Minibinder design against Ki-67-like isoform X1

The target was proliferation marker protein Ki-67-like isoform X1 from Daktulosphaira vitifoliae.

Target sequence: MSLKRSNSYSDITGNATLQCLASGINYPIGETEFVIGRSLACSLVIEDKSISRRHCFINKSNGQYLISHNGTGNETYVNCVQIPNNQNDYQVLNHGDVISFADGSGSYKYLYRFVLQTNTDEIMKHMVKNMNLVKVNLMLTILNNQRKSL

Starting binder sequence: LNKGEPVFMTKEQIRRTKGLIIISKISLKALKELAPKADPKKAKEYIRQMKEILKDFIDLLGRAKEI

Backbone model:
């Protein structure tokens, strides 16, 4: 299946990276499947037994980046919300999203920010916008607790 | 919403809030590192907003009562 895009502008919006928040190292995401896992063959290698050999995948489709889990390993989180634990399910990655992995203790090990190539002002703007949206969504789930409690 | 009152939260919501505090602290550090490369006025406002977001998560966690 071929996804055809015109030149110029798609190059700017099509360039994405995962940035390790601890080291600052950037891992470019291309047009092919980006694999995160313990195996040395992965696009992003995490040498930790709590991470599956092929743990999760990022694929580009129609200008969007979609993340999916391998369906069997430990949880993968985006902005501290577990993504579906099913290989057939995808979640859209938005600029500024933080991917994290749990070791079962409730702490979030290995943090990576999804960054679309853009200028510094837009990066900072979207980091703030993303976190504010995440806050609003959390608040809404909390308010729904009160509604259900009668 | 209400100041000073407990906020009833599930275990998962409390866990998520703790994680978002960690992410917000790291994001604030990243904003400060980016600020010299950005428009000074906009950078100052983004940093202020992230500080406010962090403060809101900390307040939420401090008021949390598990349900």
């Amino acid at each position: 299946m071929s996804l055809k895009r015109s030149n110029s502008y798609s190059d700017i919006t099509g360039n994405a990276t995962l940035q390790c928040l601890a080291s600052g190292i950037n891992y470019p995401i291309g047009e092919t499947e980006f694999v995160i896992g313990r195996s040395l063959a992965c696009s992003l290698v995490i040498e930790d037994k709590s991470i599956s050999r092929r743990h999760c995948f990022i694929n580009k489709s129609n200008g969007q980046y979609l993340i999916s889990h391998n369906g069997t390993g430990n949880e993968t989180y985006v902005n501290c919300v577990q993504i579906p634990n099913n290989q057939n399910d995808y979640q859209v990655l938005n600029h500024g999203d933080v991917i994290s992995f749990a070791d079962g203790s409730g702490s979030y090990k290995y943090l990576y920010r999804f960054v679309l190539q853009t200028n510094t002002d837009e990066i900072m703007k979207h980091m703030v916008k993303n976190m504010n949206l995440v806050k609003v969504n959390l608040m809404l789930t909390i308010l729904n607790n009160q509604r259900k409690s009668l | 919403l209400n100041k000073g009152e407990p906020v009833f939260m599930t275990k998962e919501q409390i866990r998520r809030t703790k994680g978002l505090i960690i992410i917000s602290k790291i994001s604030l550090k990243a904003l400060k590192e980016l600020a010299p490369k950005a428009d000074p006025k906009k950078a100052k406002e983004y940093i202020r907003q992230m500080k406010e977001i962090l403060k809101d998560f900390i307040d939420l966690l401090g008021r949390a009562k598990e349900i």

All structures and effects on binding were computed, and none was checked by experiment.

Round 1 combined Arg16Thr in the binder's first helix with Met50Lys and Ile53Tyr in its second. Arg16 had touched target Cys80, Val81 and Leu138, Met50 had met Val128 and Met131, and Ile53 had met Met131 and Asn132. Predicted affinity decreased, and the starting design remained the parent sequence. Lys50 and Tyr53 hydrogen-bonded to the target's Met127 backbone and Asn132, respectively, but Thr16 kept only Cys80. The new bonds may not have repaid the lost nonpolar contact, though no single edit could be blamed.

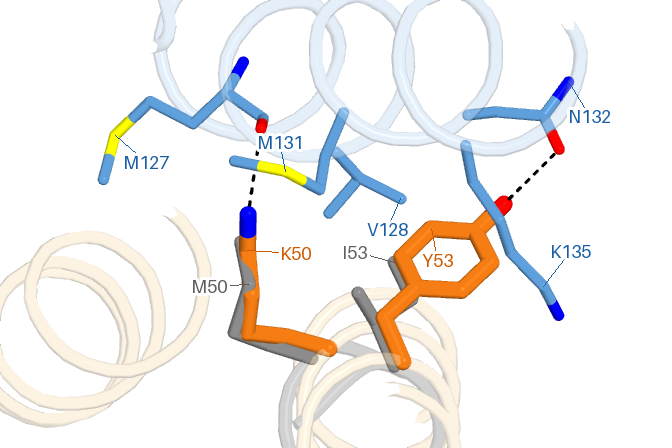
Ile53Tyr and Met50Lys near target Met127, Val128, Met131 and Asn132, with old side chains gray, new ones orange and target residues blue. The close-ups each come from a single predicted structure, whose polar contacts are dashed; the text counts only contacts that most of the models share.

Round 2 tried Thr17Leu, Leu20Phe and Phe57Ala. In the first helix, Thr17 had grazed target Leu138 and Leu20 had rested on Cys80 and Val134; in the second, Phe57 had covered Met131, Lys135 and Leu138. Predicted affinity held about level, and the edits were dropped. Leu17 and Ala57 made no lasting contact, but Phe20 took over the patch Phe57 had left, perhaps compensating for it.

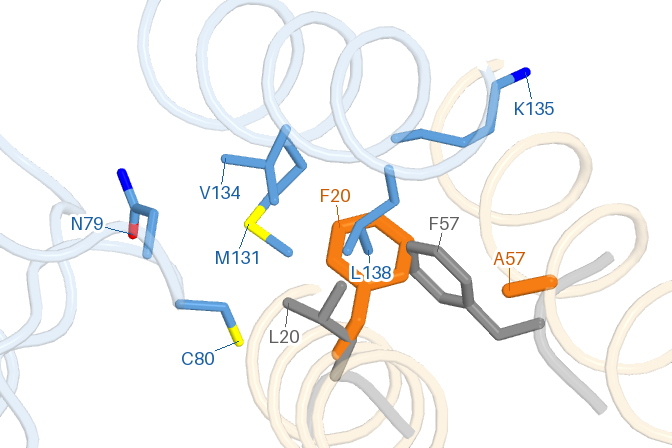
Leu20Phe and Phe57Ala beside target Met131, Val134, Lys135 and Leu138.

Round 3 made Leu20Phe alone, replacing the leucine against target Cys80 and Val134. There was little change in predicted affinity, so the parent sequence stood. The ring also reached target Asn79, Met131 and Leu138, which suggested that extra contact here added little to what leucine supplied.

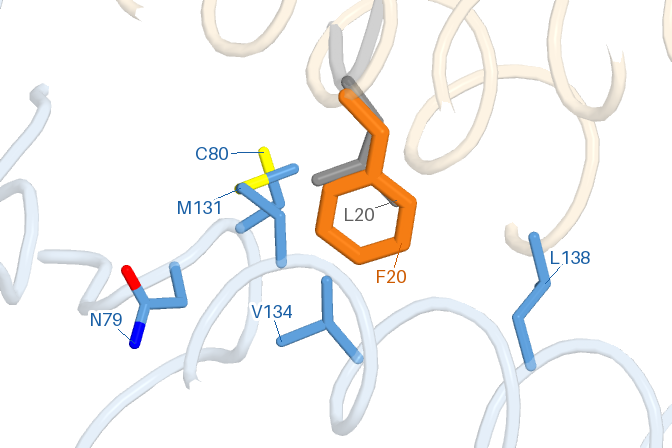
Leu20Phe among target Asn79, Cys80, Met131, Val134 and Leu138.

Round 4 introduced Tyr46Glu in the second helix, where tyrosine had lain against target Met124, Lys125 and Val128. Predicted affinity increased, and the edit entered the parent sequence. Glutamate kept the same neighbors, while binder Leu31 gained target Val128 and binder Ala38 gained Thr120. A negative charge near Lys125 may have helped, although no salt bridge was modeled.

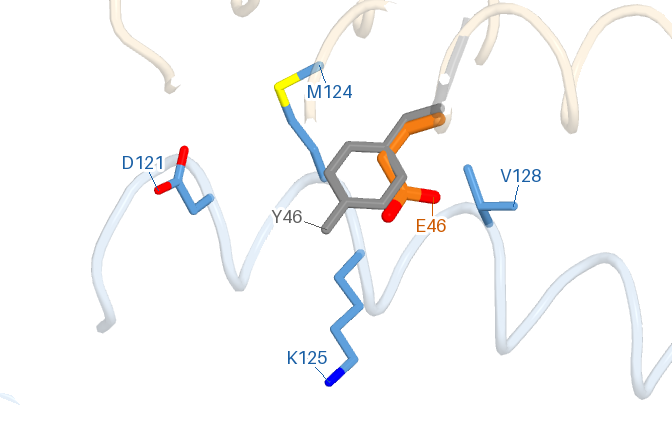
Tyr46Glu beside target Met124, Lys125 and Val128.

Round 5 joined Leu34Ile in the first helix to Ala43Arg and Gln49Glu in the second. Leu34 had contacted target Thr120 and Met124, Ala43 had touched Met124, and Gln49 had touched Val128. The set lowered predicted affinity and was discarded. Arg43 formed a salt bridge with target Asp121, but binder residues 34, 37 and 38 lost Thr120, and binder Asp39 lost its backbone hydrogen bond to Asp121. Loosening around the loop between the helices probably outweighed the new bridge.

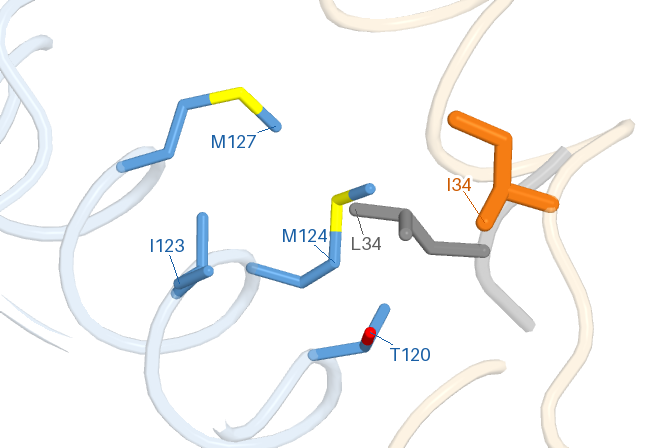
Leu34Ile near target Thr120 and Met124.

In round 6, Glu12Lys reversed a first-helix charge that had only brushed target Cys80. Predicted affinity decreased sharply, and Glu12 stayed. Lysine found no stable partner, so the contacts did not explain the loss.

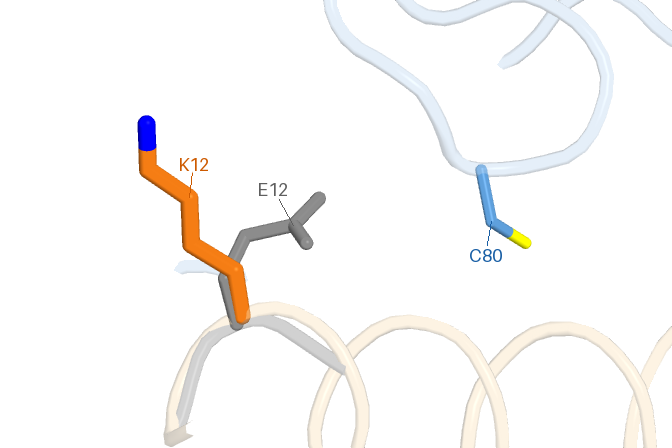
Glu12Lys near target Cys80.

Round 7 tested Met50Gln, at the methionine lying against target Val128 and Met131. A large decrease in predicted affinity followed, leaving the parent sequence unchanged. Glutamine scarcely reached either residue, and binder Glu46 lost Val128. Poorer nonpolar packing was a plausible cause, at least in this sequence background.

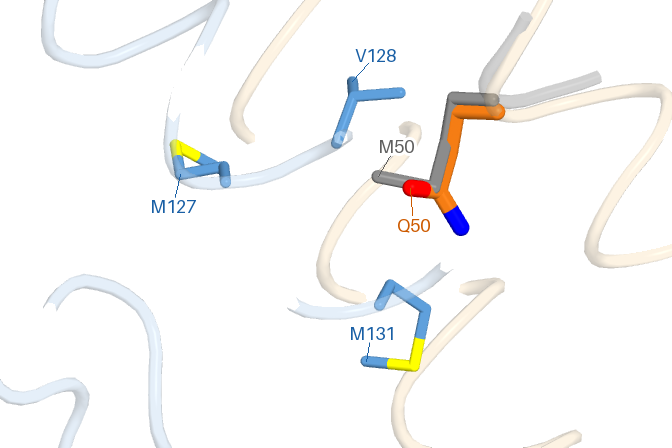
Met50Gln beside target Val128 and Met131.

Round 8 placed Gln13Glu, Arg16Glu and Leu20Phe in the first helix. Gln13 had touched target Leu138 and Ile142 and hydrogen-bonded to Thr141 and Asn145; Arg16 had met Cys80, and Leu20 both Cys80 and Val134. Predicted affinity decreased, and none was kept. Phe20 spread over more of the target, but Glu13 lost the bonds to Thr141 and Glu16 made only glancing contact. Since Leu20Phe alone had been neutral earlier, the glutamates were the likelier cause.

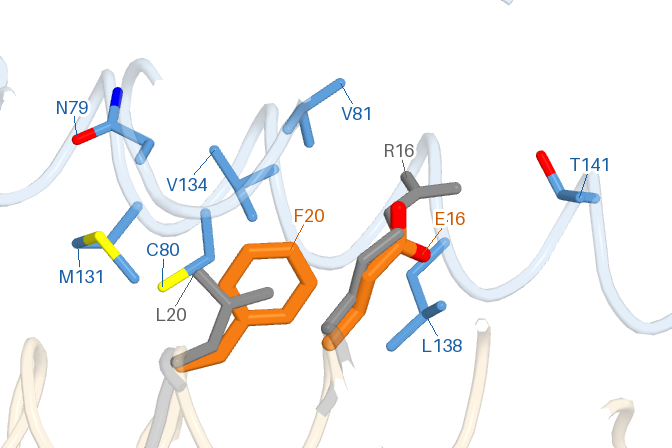
Leu20Phe and Arg16Glu near target Cys80, Val81, Val134 and Leu138.

Round 9 made Thr17Leu alone, where threonine had skimmed target Leu138. The edit decreased predicted affinity and was set aside. Leucine settled against Leu138, but binder Phe57 lost that residue and binder Asp56 lost its packing against Lys135. The larger side chain may have displaced existing contacts.

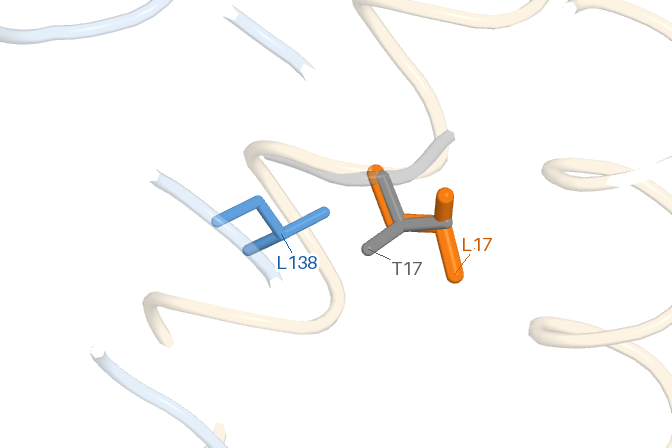
Thr17Leu next to target Leu138.

Round 10 combined Arg16Gln, the loop edit Lys37Asp and Met50Gln. Arg16 had touched target Cys80, Lys37 had touched Thr120, and Met50 had met Val128 and Met131. Predicted affinity increased, and all three passed into the parent sequence. Gln16 reached target Val81 as well as Cys80, Asp37 kept Thr120, and binder Leu20 gained Met131, while Gln50 again made little contact. Met50Gln alone had been costly, so its companions apparently offset or altered its effect, perhaps by reducing positive charge. Their separate contributions were unknown.

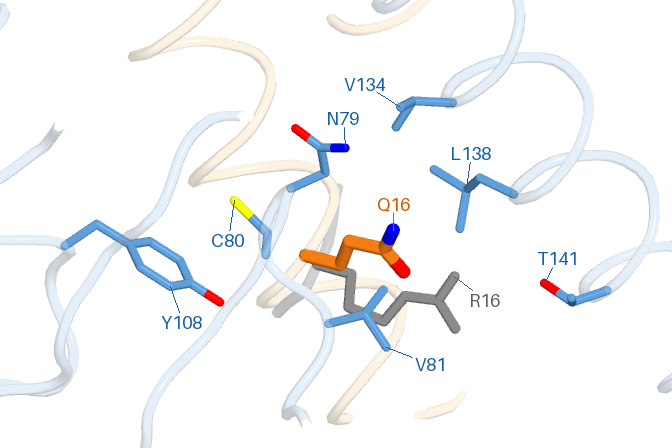
Arg16Gln near target Cys80 and Val81.

Round 11 introduced Ile22Lys at a first-helix position in faint contact with target Leu111. Predicted affinity was essentially unchanged, and isoleucine was retained. Lysine lay against Leu111 and hydrogen-bonded to the backbone of target Tyr108, gains possibly canceled by the cost of drawing a charge out of water.

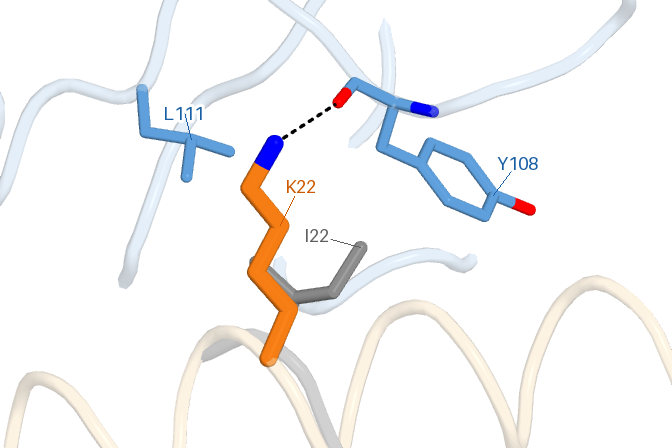
Ile22Lys beside target Tyr108 and Leu111.

In round 12, Asp59Glu lengthened a second-helix residue that had no persistent contact with the target. This left predicted affinity about the same and was not adopted. Glutamate also stayed clear of the target, as might be expected for a conservative edit outside the interface.

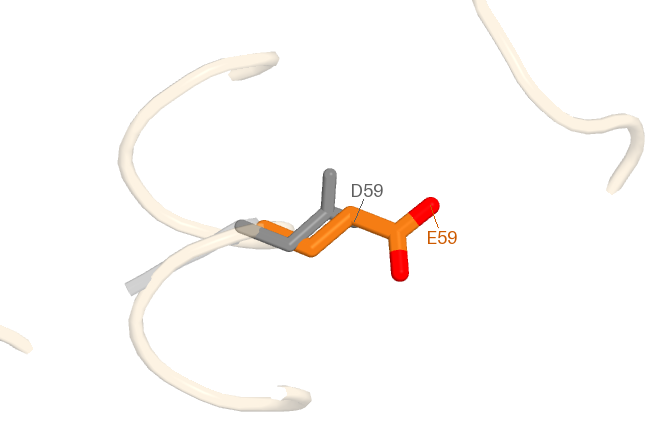
Asp59Glu, with no target residue near enough to show.

Round 13 tried Asp56Arg in the second helix, where aspartate had formed a salt bridge with target Lys135. Predicted affinity decreased greatly, and Asp56 stayed. The binder could no longer be placed reliably on the target, so its new contacts were unknown. Turning an attractive charge pair into a repulsive one was the likely cause.

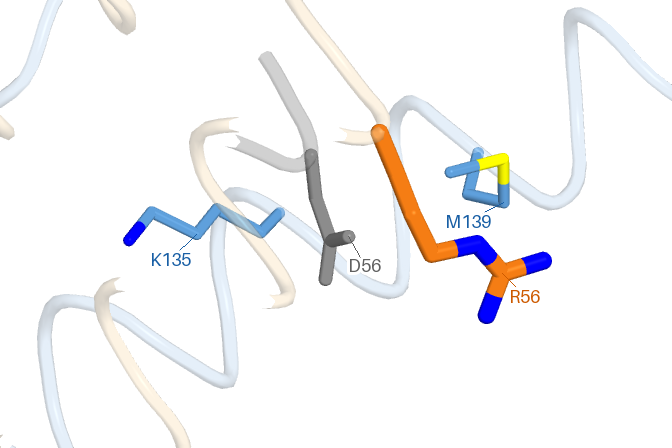
Asp56Arg near target Lys135 and Met139.

Round 14 brought together Thr10Tyr, Leu20Gln and Asp37His. The loop residue Thr10 had grazed target Asn145, Leu20 had sat among Cys80, Met131 and Val134, and Asp37 had touched Thr120. The result was a steep decrease in predicted affinity, and the parent sequence was kept. Tyr10 leaned on Asn145, His37 nearly left Thr120, and Gln20 lost Met131 while bonding to the backbone of target Asn79. A polar group in a greasy site may have hurt, as may the loss of a negative charge, but the effects were not separated.

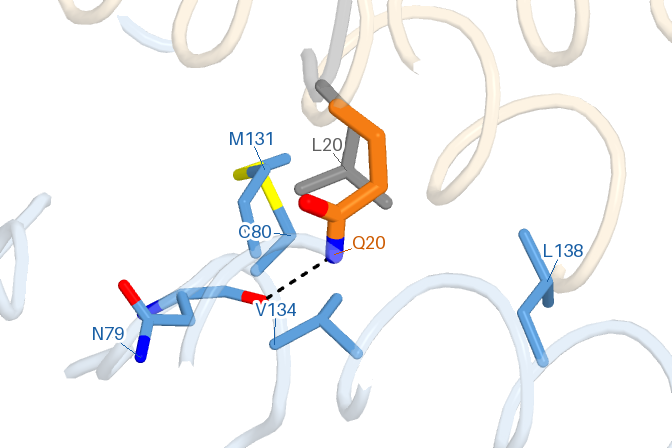
Leu20Gln among target Asn79, Cys80, Met131 and Val134.

Round 15 made Ser27Asp in the first helix, where serine had hydrogen-bonded to target Arg113. Predicted affinity decreased markedly, and the edit was rejected. Aspartate formed a salt bridge with Arg113 and touched target Met127, so the contacts alone gave no explanation. Partly burying a charge beside methionine may have cost more than the bridge returned.

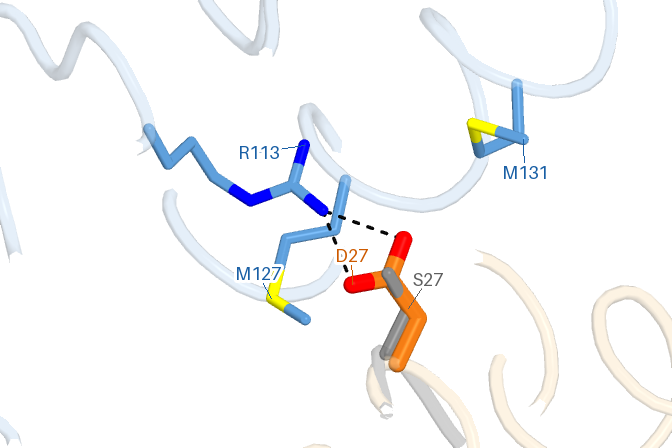
Ser27Asp beside target Arg113 and Met127.

Round 16 tested Arg15Glu in the first helix. In the parent sequence, this arginine had lain against target Tyr77 and Tyr108 and hydrogen-bonded to the latter. The edit caused a large decrease in predicted affinity and was dropped. Glutamate only brushed Tyr108, probably lacking both the reach and the flat, positive group that suit arginine to aromatic rings.

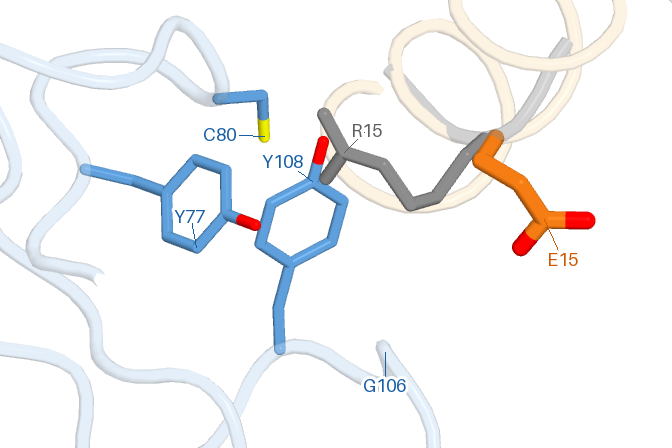
Arg15Glu near target Tyr77 and Tyr108.

Round 17 introduced Ser27Asn at the serine bonded to target Arg113. Predicted affinity increased, and the edit was kept. Asparagine held the hydrogen bond and added contact with target Met127. The similarly sized aspartate had reached the same residues, which suggested that the site preferred a neutral polar group.

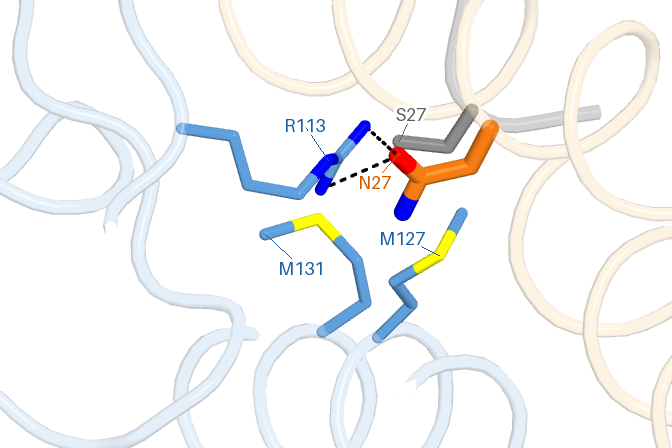
Ser27Asn beside target Arg113 and Met127.

The best design came from round 17 and carried Arg16Gln, Ser27Asn, Lys37Asp, Tyr46Glu and Met50Gln. Its predicted affinity was far above that of the starting binder, and its interface was modeled with confidence.

Final binder sequence: LNKGEPVFMTKEQIRQTKGLIIISKINLKALKELAPDADPKKAKEEIRQQKEILKDFIDLLGRAKEI

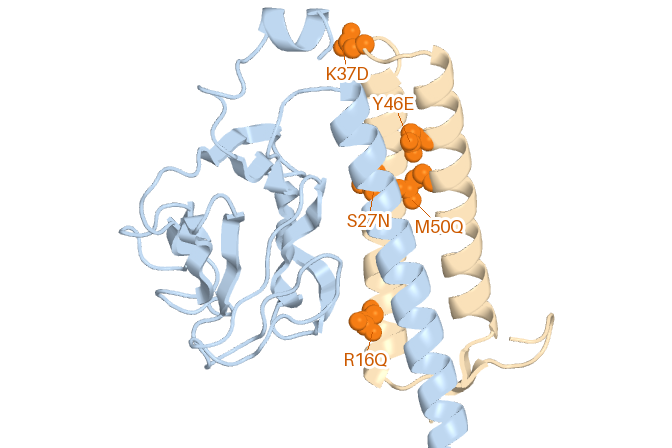
The final complex, with the target pale blue, the binder pale orange and side chains that differ from the start as orange spheres.

Overall, the predictions favored a binder that laid nonpolar side chains, including Leu20, Ile23, Leu31, Leu34, Ile53 and Leu60, along the target helix from Thr120 to Ile142, although most were not tested individually. Position 20 accepted leucine or phenylalanine. Around this core, they favored binder Arg15 against target Tyr77 and Tyr108, neutral Asn27 at Arg113, Glu46 near Lys125, acidic Asp56 at Lys135, and probably the Gln13 amide at Thr141 and Asn145. Binder Gln16, Asp37 and Gln50 were supported only as a set. The predictions argued against reversing the charge at binder positions 12, 15 or 56, placing aspartate at 27 or leucine at 17, making Met50Gln alone and, less certainly, making position 20 polar. An added hydrogen bond or salt bridge was no guarantee of higher predicted affinity.